Designing a minibinder against an IPT/TIG domain: substitutions and their predicted effects

The target is an IPT/TIG domain-containing protein from Pseudomonadota, and the binder is a minibinder of 63 residues.

Target sequence: MALSLIMLLGLVSPASAQSEIAAPVVNSVTPTSGPTAGGALVYISGSGFSHAQPTGAVKIGATNATYTIRSDTQITATAPANAAGTYDITVTTPGGTSVTSAADQYTYVAPPMVSSFSPSAGPTTAGRR
Starting binder sequence: ERVRVYDIEYEGDLFVFWVKNNTLEGYSQDPDFSYSEPIPKGLSNEEIEEIAEDVFEKYIASR

Structure prediction before any mutation:
Amino acid sequence: MALSLIMLLGLVSPASAQSEIAAPVVNSVTPTSGPTAGGALVYISGSGFSHAQPTGAVKIGATNATYTIRSDTQITATAPANAAGTYDITVTTPGGTSVTSAADQYTYVAPPMVSSFSPSAGPTTAGRR
Amino acid sequence: ERVRVYDIEYEGDLFVFWVKNNTLEGYSQDPDFSYSEPIPKGLSNEEIEEIAEDVFEKYIASR
């Protein structure tokens, strides 16, 4: 009887399997808003996340977010910088891109104005000064 | 729409392969792994799995 080299060495053998997967689903995002500068953590809940691709798997609008897959049902992403507005968060796997819905929306909020009259009072153009 | 994936589990890590546009794609986030090469048309699911296993074994041998 022949033994495989892997069995003789006592190494852990690769285990392979096949399955069929569908596009992931985003069920909720928390929080639903953050600063336009980005950097806030966003917790994404849903299903089918285990096979997310390496680059661009998580987007907020058209902008890639960095992310960690916590489980098939949970992703933690860092919101990238974006213009003010409401955007869909999407997740892409080999099974496709999640269908957008109200449940996946993230709103970027511009910071409040500090002052509108400091040094720009006077002439017609933005010339300082 | 559903896509067949060929998962390889090794030392607690998951490596995923799939076929798109006659190309075998492979990926793992941790460890960092990516693979993309064309494959012959008309392969069975079992033949594709064997190719993915061979690609993976070569990756392990090279690291």

The effect of every substitution was read from how a structure prediction model rated the interface, so structures and outcomes alike were computed, not measured. Whether any of these designs really binds is unknown.

The site centered on an exposed target strand, A15 to I21, flanked by loops containing P14, H51 to P54, and P94 and G95. In the starting model, the binder's first strand paired with it, backbone to backbone, through V3, V5, D7 and E9. Around that pairing, binder R2 and R4 reached the target's E20, D7 hydrogen-bonded to H51, W18 and Y27 covered the loops, and E49 and E53 on the helix reached S16 and Q18. Each mutant below was built on the best design so far and compared with it.

1. The first mutant carried E1->D, at the binder's N-terminal loop. E1 sat only loosely near the target's I21, A22, A23 and G95. The calculation neither favored nor disfavored the change, and the starting design was kept. D1 had no lasting contact with the target. Both residues are acidic, and the little that was lost had been loose to begin with, which probably explains the small effect.

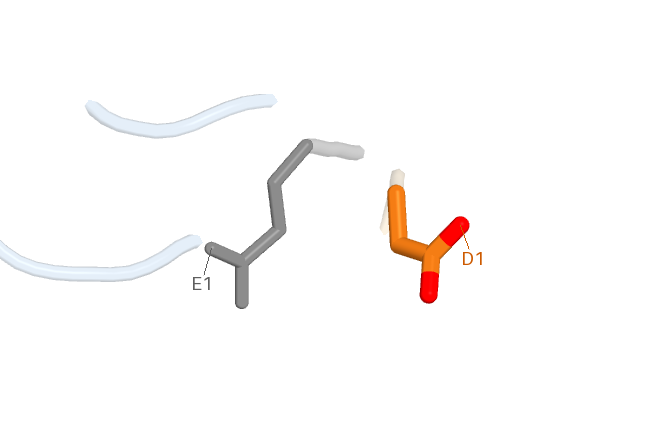
Close-up of E1->D, old side chain gray and new one orange, with no target residue (blue) close enough to be drawn. Throughout, dashed lines are the polar contacts of just the one model drawn; the text counts only contacts that most of the models share.

2. Next came W18->F, on the binder's second strand, where W18 lay against the target's Q53 and P94. This substitution was favored by the calculation, and the mutant became the best design so far. F18 kept P94 and gave up Q53, while binder Y27 gained contact with H51 and P94 and a side-chain hydrogen bond to the backbone of H51. The smaller aromatic ring probably left Y27 more room.

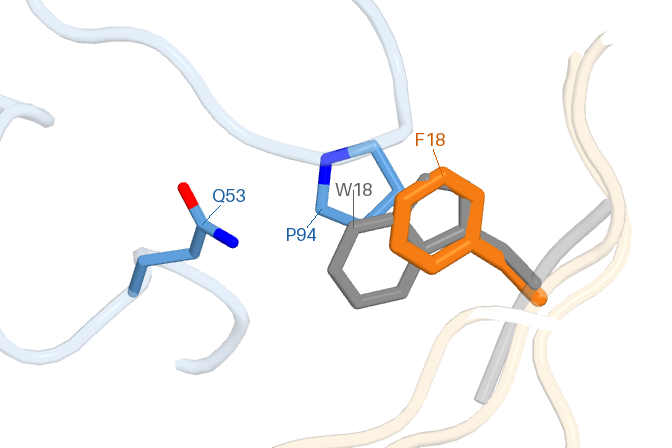
Close-up of W18->F, with the target's Q53 and P94.

3. E9->T/E49->R changed the first strand and the helix. E9 paired through its backbone with the target's A15; E49 hydrogen-bonded to Q18 and touched M1. The pair was strongly disfavored by the calculation, so the best design stood. The model could not place this mutant reliably, so its contacts cannot be read. E49->R reversed a charge, a plausible source of trouble, but the two substitutions were not separated.

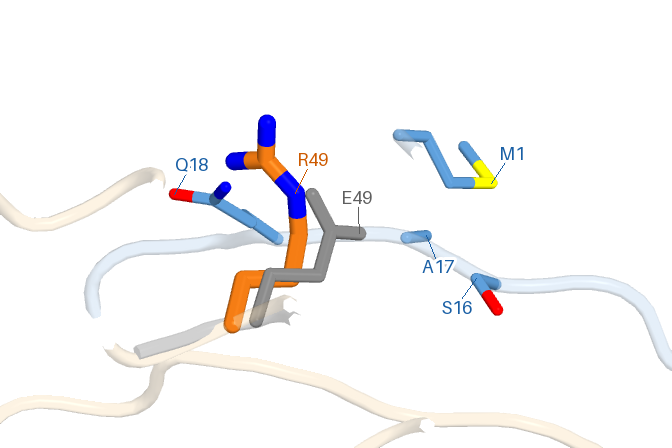
Close-up of E49->R, laid onto the earlier design's pose, with the target's M1, S16, A17 and Q18.

4. R2->K swapped one long basic side chain for another. R2 hydrogen-bonded to the backbone of the target's E20 and lay against E20 and I21. The calculation saw no real difference, and R2 stayed. K2 lost the hydrogen bond but still covered E20, I21 and now A22. Similar length and the same positive charge probably made the two nearly interchangeable.

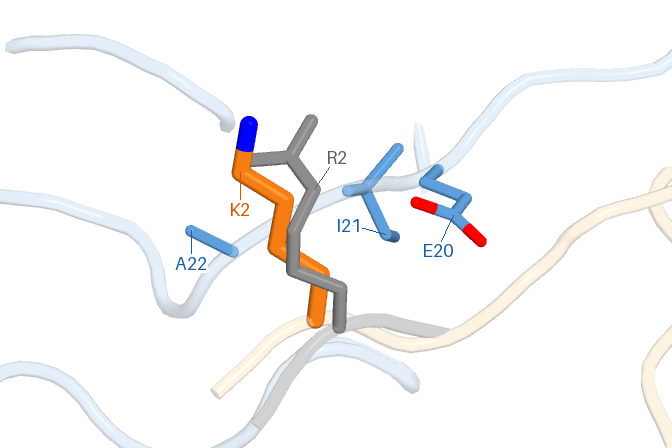
Close-up of R2->K, with the target's E20, I21 and A22.

5. Y27->N/E57->A altered the third strand and the helix. Y27 covered the target's H51, A52, Q53 and P94 and hydrogen-bonded to the backbone of H51; E57 hydrogen-bonded to S4 and touched I6. Strongly disfavored by the calculation, this mutant was dropped. Its pose was too uncertain to interpret. Asparagine lacks an aromatic ring and alanine cannot make a side-chain hydrogen bond, so either loss could have contributed.

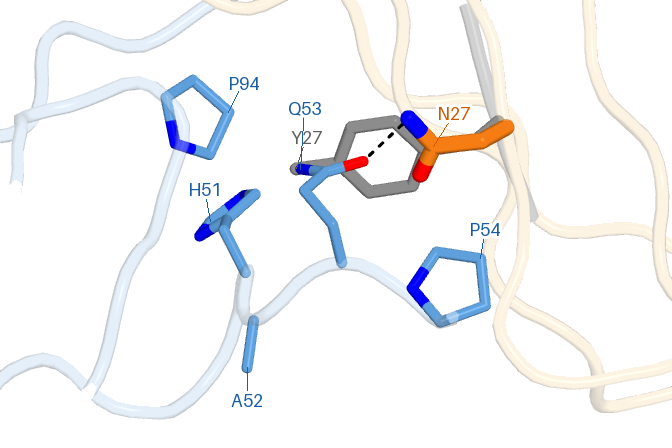
Close-up of Y27->N, with the target's H51, A52, Q53, P54 and P94.

6. E49->D/E57->S shortened two helix side chains. E49 touched the target's M1 and Q18, with a hydrogen bond to Q18; E57 held S4 and I6. The calculation disfavored the pair, and the best design was unchanged. D49 kept only its hydrogen bond to Q18, and S57 lost its contacts. Elsewhere, R4 gave up its salt bridge with E20, and E53 its hydrogen bond to S16. Shorter side chains probably reached too little of the target.

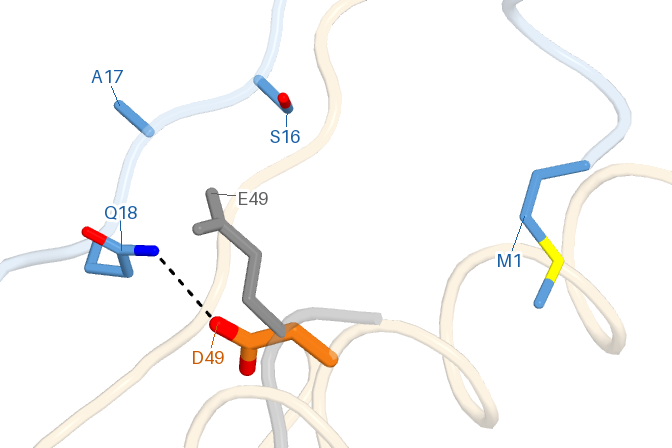
Close-up of E49->D, with the target's M1, S16, A17 and Q18.

7. V3->H stood alone, in the first strand. V3 paired backbone to backbone with the target's I21, and its side chain lay against P94 and G95. The calculation strongly disfavored histidine, and V3 was retained. No trustworthy pose emerged. A larger, more polar side chain probably suited the spot beside P94 and G95 poorly.

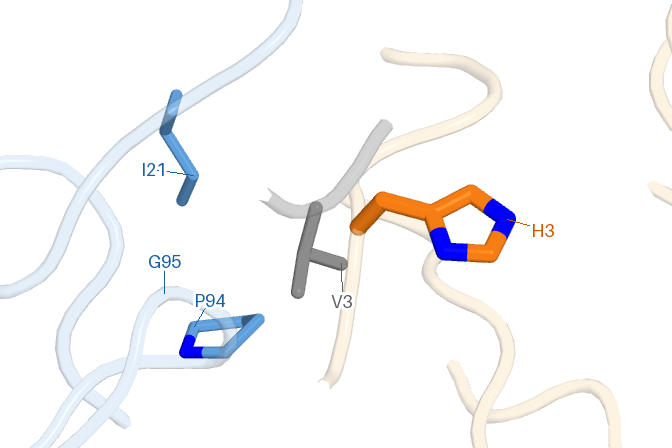
Close-up of V3->H, laid onto the earlier design's pose, with the target's I21, P94 and G95.

8. E1->Q/E25->L paired the loosely placed N-terminal residue with a third-strand residue that did not contact the target. Together they were favored by the calculation, and this mutant became the best design so far. Q1 stayed as loosely placed as E1, and L25 still made no contact. Binder I8 and E53 now lay against S16, while Q29 lost a hydrogen bond to the backbone of A52. These contacts do not explain the gain, nor which substitution brought it.

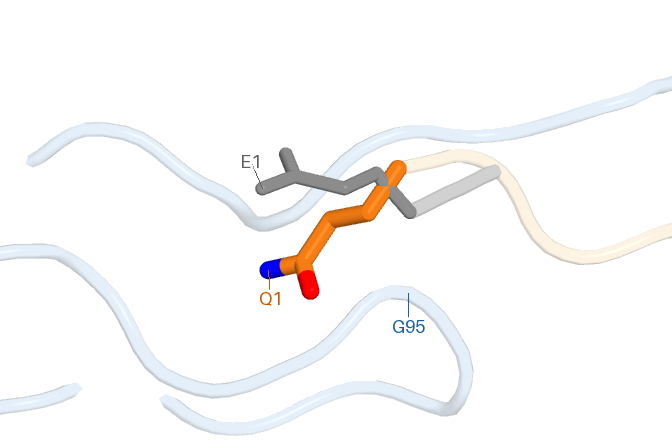
Close-up of E1->Q, with the target's G95.

9. Q1->V returned to the N-terminus, where Q1 hovered near the target's I21, A22, A23 and G95. By the calculation it was neither favored nor disfavored, and Q1 was kept. V1 hovered in the same place, although E49 lost its hydrogen bond to S16 and E53 its contact there. With so loose a hold, side-chain polarity probably mattered little.

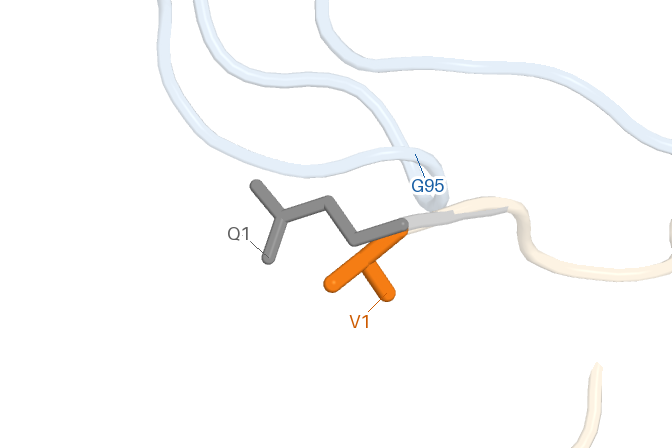
Close-up of Q1->V, with the target's G95.

10. R4->K/D7->I changed two first-strand residues. R4 hydrogen-bonded to the target's Q18 and formed a salt bridge with E20; D7 paired by backbone with A17 and hydrogen-bonded to H51. The calculation strongly disfavored the mutant, and it went no further. K4 kept its hydrogen bond and salt bridge. I7 kept the backbone pairing but only lay against H51. Isoleucine's side chain cannot hydrogen-bond, so that loss is the likelier cause, though the two were not tested apart.

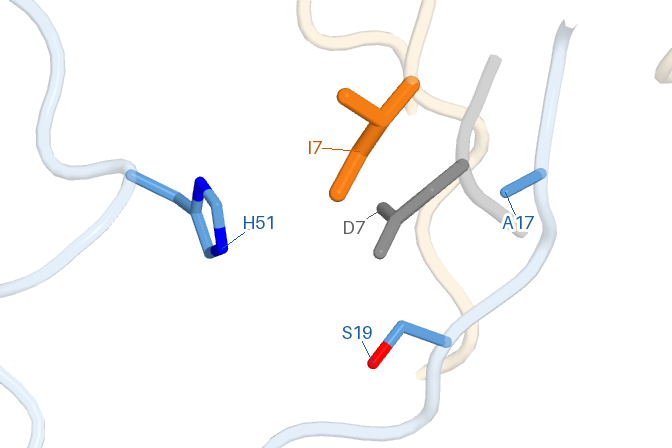
Close-up of D7->I, with the target's A17, S19 and H51.

11. R2->V/E57->K touched both ends of the binder. R2 hydrogen-bonded to the backbone of the target's E20 and covered E20, I21 and A22; E57 lay against L3. This pair was strongly disfavored by the calculation, leaving the best design in place. The binder moved on the target, and neither new residue held a contact. Valine is short and uncharged, so it probably could not replace R2's reach, but E57->K may have contributed.

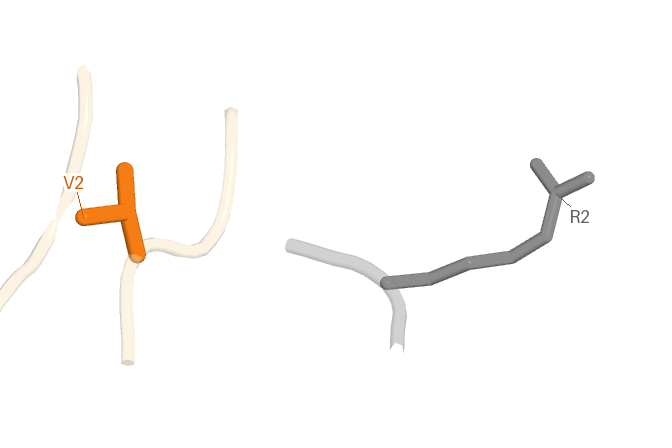
Close-up of R2->V, with the old binder laid onto the new pose and no target residue close enough to be drawn.

12. S28->M/E49->K combined a loop residue with the helix. S28 sat loosely near the target's P54; E49 hydrogen-bonded to S16 and Q18. The calculation was strongly against the mutant, which it disfavored, and E49 and S28 both stayed. M28 remained loose near P54, K49 was only loosely near S16 and Q18, and Y27 lost H51. Replacing an acid with a base probably cost the helix its hydrogen bonds, though S28->M may share the blame.

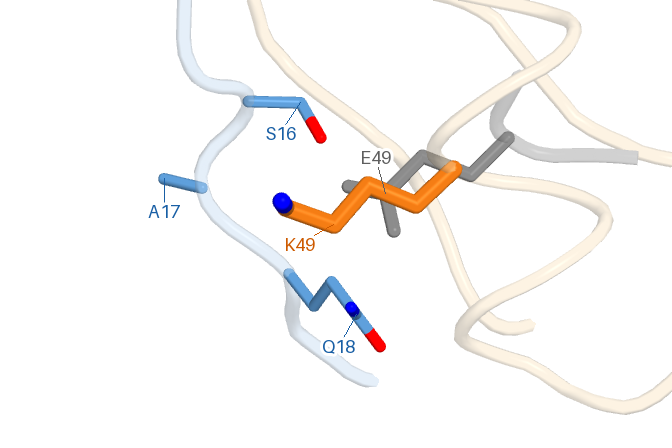
Close-up of E49->K, with the target's S16, A17 and Q18.

13. D7->F/F18->W put a large aromatic at position 7 and restored the original W18. D7 hydrogen-bonded to the target's H51 and paired with A17; F18 lay against P94. Strongly disfavored by the calculation, the mutant was not carried forward. It had no reliable pose. Phenylalanine cannot replace D7's side-chain hydrogen bond, a probable part of the cost, but the share due to W18 is unknown.

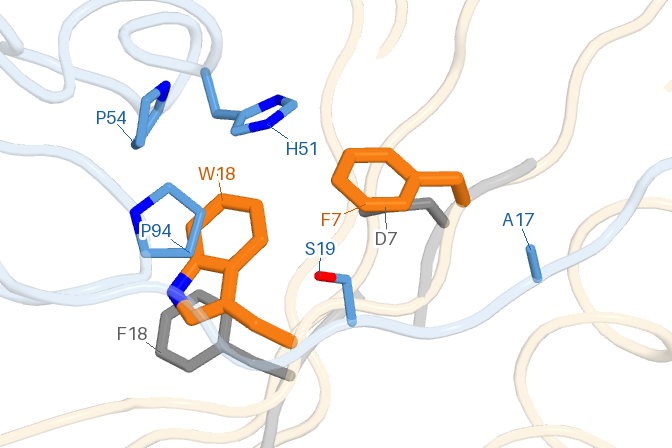
Close-up of D7->F/F18->W, with the target's A17, S19, H51, P54 and P94.

14. Q29->V/E49->L made two polar positions greasy. Q29 lay against the target's P54; E49 hydrogen-bonded to S16 and Q18. The mutant was disfavored by the calculation, and the best design held. V29 and L49 stayed near the same target residues, but loosely. I8 and E53 also lost S16. Leucine cannot make E49's hydrogen bonds, a likely contributor.

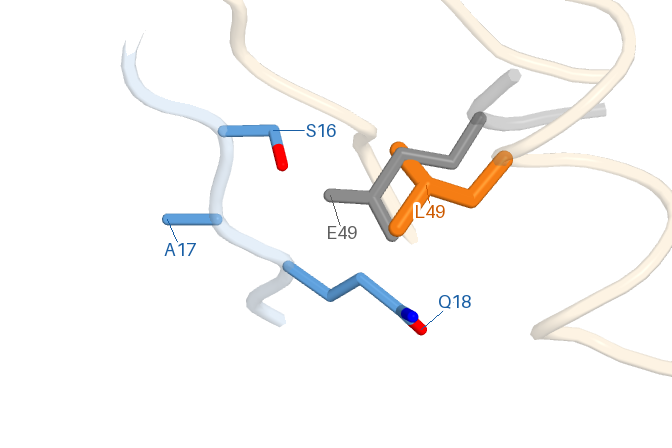
Close-up of E49->L, with the target's S16, A17 and Q18.

15. S28->L tested the loop position alone, with S28 again only loosely near the target's P54. The calculation strongly disfavored it, and S28 remained. L28 was no closer to P54, but neighboring Y27 lost its contacts with H51 and P94. A bulky, greasy side chain probably disturbed Y27 without earning a contact of its own.

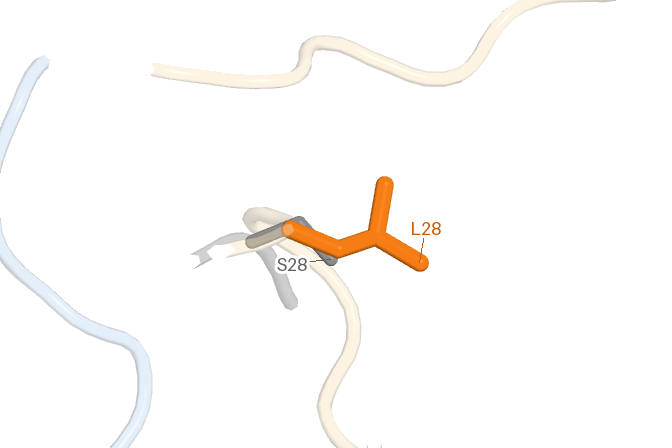
Close-up of S28->L, with no target residue close enough to be drawn.

16. E9->R/E57->Q again combined first strand and helix. E9 paired by backbone with the target's A15, and E57 lay against L3. The pair was disfavored by the calculation and was set aside. R9 kept its backbone pairing, Q57 lost L3, and E49 lost its hydrogen bond to S16. These modest losses do not show which substitution did the harm.

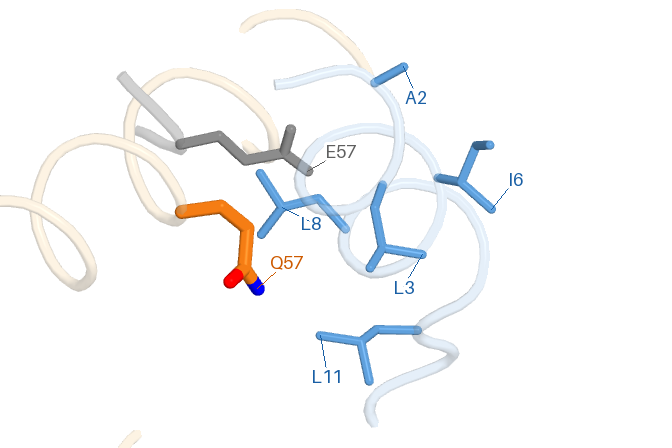
Close-up of E57->Q, with the target's A2, L3, I6, L8 and L11.

17. D54->E lengthened an acidic helix side chain that made no contact with the target. It was neither favored nor disfavored by the calculation, so D54 stayed. E54 made no contact either. A like-charged swap away from the interface probably had little to change.

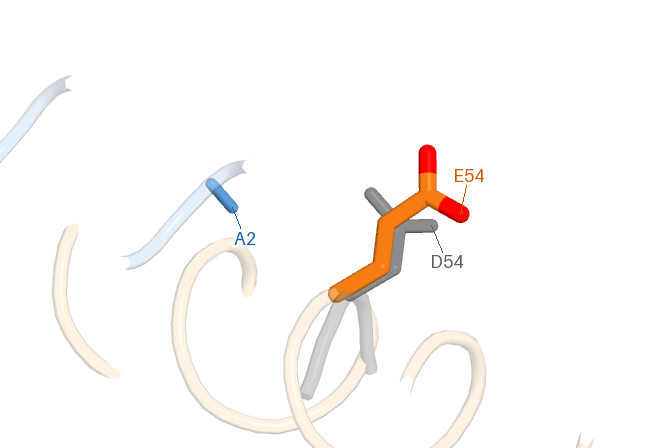
Close-up of D54->E, with the target's A2.

18. E9->T/Q29->K joined the first strand to the loop after the third. E9 paired by backbone with the target's A15; Q29 lay against P54. The calculation favored the mutant, which became the best design so far. T9 kept the pairing, while K29 lost P54, and I8 lost S16. The contacts do not explain the gain, and the two substitutions were not separated.

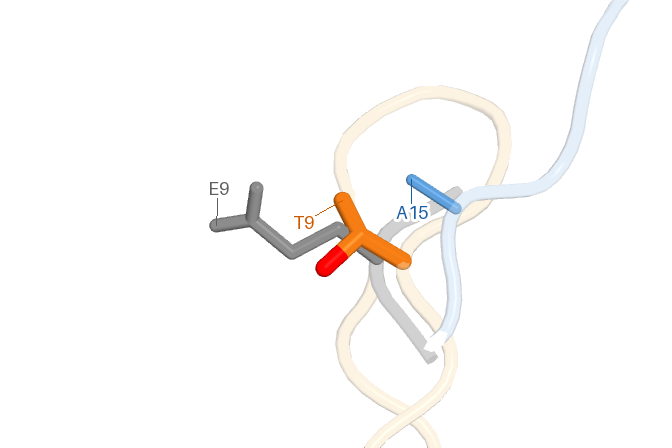
Close-up of E9->T, with the target's A15.

This last mutant was the best design overall, strongly favored by the calculation over the start. It carried E1->Q, E9->T, W18->F, E25->L and Q29->K.

Final binder sequence: QRVRVYDITYEGDLFVFFVKNNTLLGYSKDPDFSYSEPIPKGLSNEEIEEIAEDVFEKYIASR

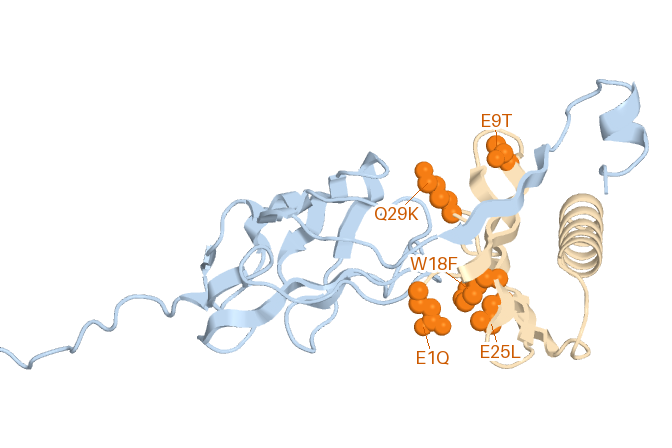
The whole final complex, target pale blue and binder pale orange, with the side chains that differ from the start as orange spheres.

What this target wants from a binder, as far as the predictions go, is a strand laid along A15 to I21, with binder residues 3, 5, 7 and 9 pairing by backbone. Position 3 favored valine beside P94 and G95 over histidine. Position 7 favored aspartate, which hydrogen-bonded to H51; isoleucine and phenylalanine both appeared in strongly disfavored mutants, each with a partner. Position 9 accepted threonine in a favored pair.

At position 2, a long basic side chain was favored near E20, and arginine and lysine ranked alike. At position 4, both bases kept the salt bridge with E20, but lysine was never tested alone.

Near the loops, phenylalanine was favored over tryptophan at position 18. Tyrosine at 27 made broad contacts, and its one replacement, asparagine, came with a second change. Position 28 should stay small: leucine alone was strongly disfavored.

On the helix, glutamate at 49 looked best. Arginine, lysine, leucine and aspartate all appeared in disfavored mutants, though never alone. The same caution applies to glutamate at 57, where alanine, serine, lysine and glutamine fared no better. Positions 1 and 54 tolerated conservative changes, so effort is better spent elsewhere.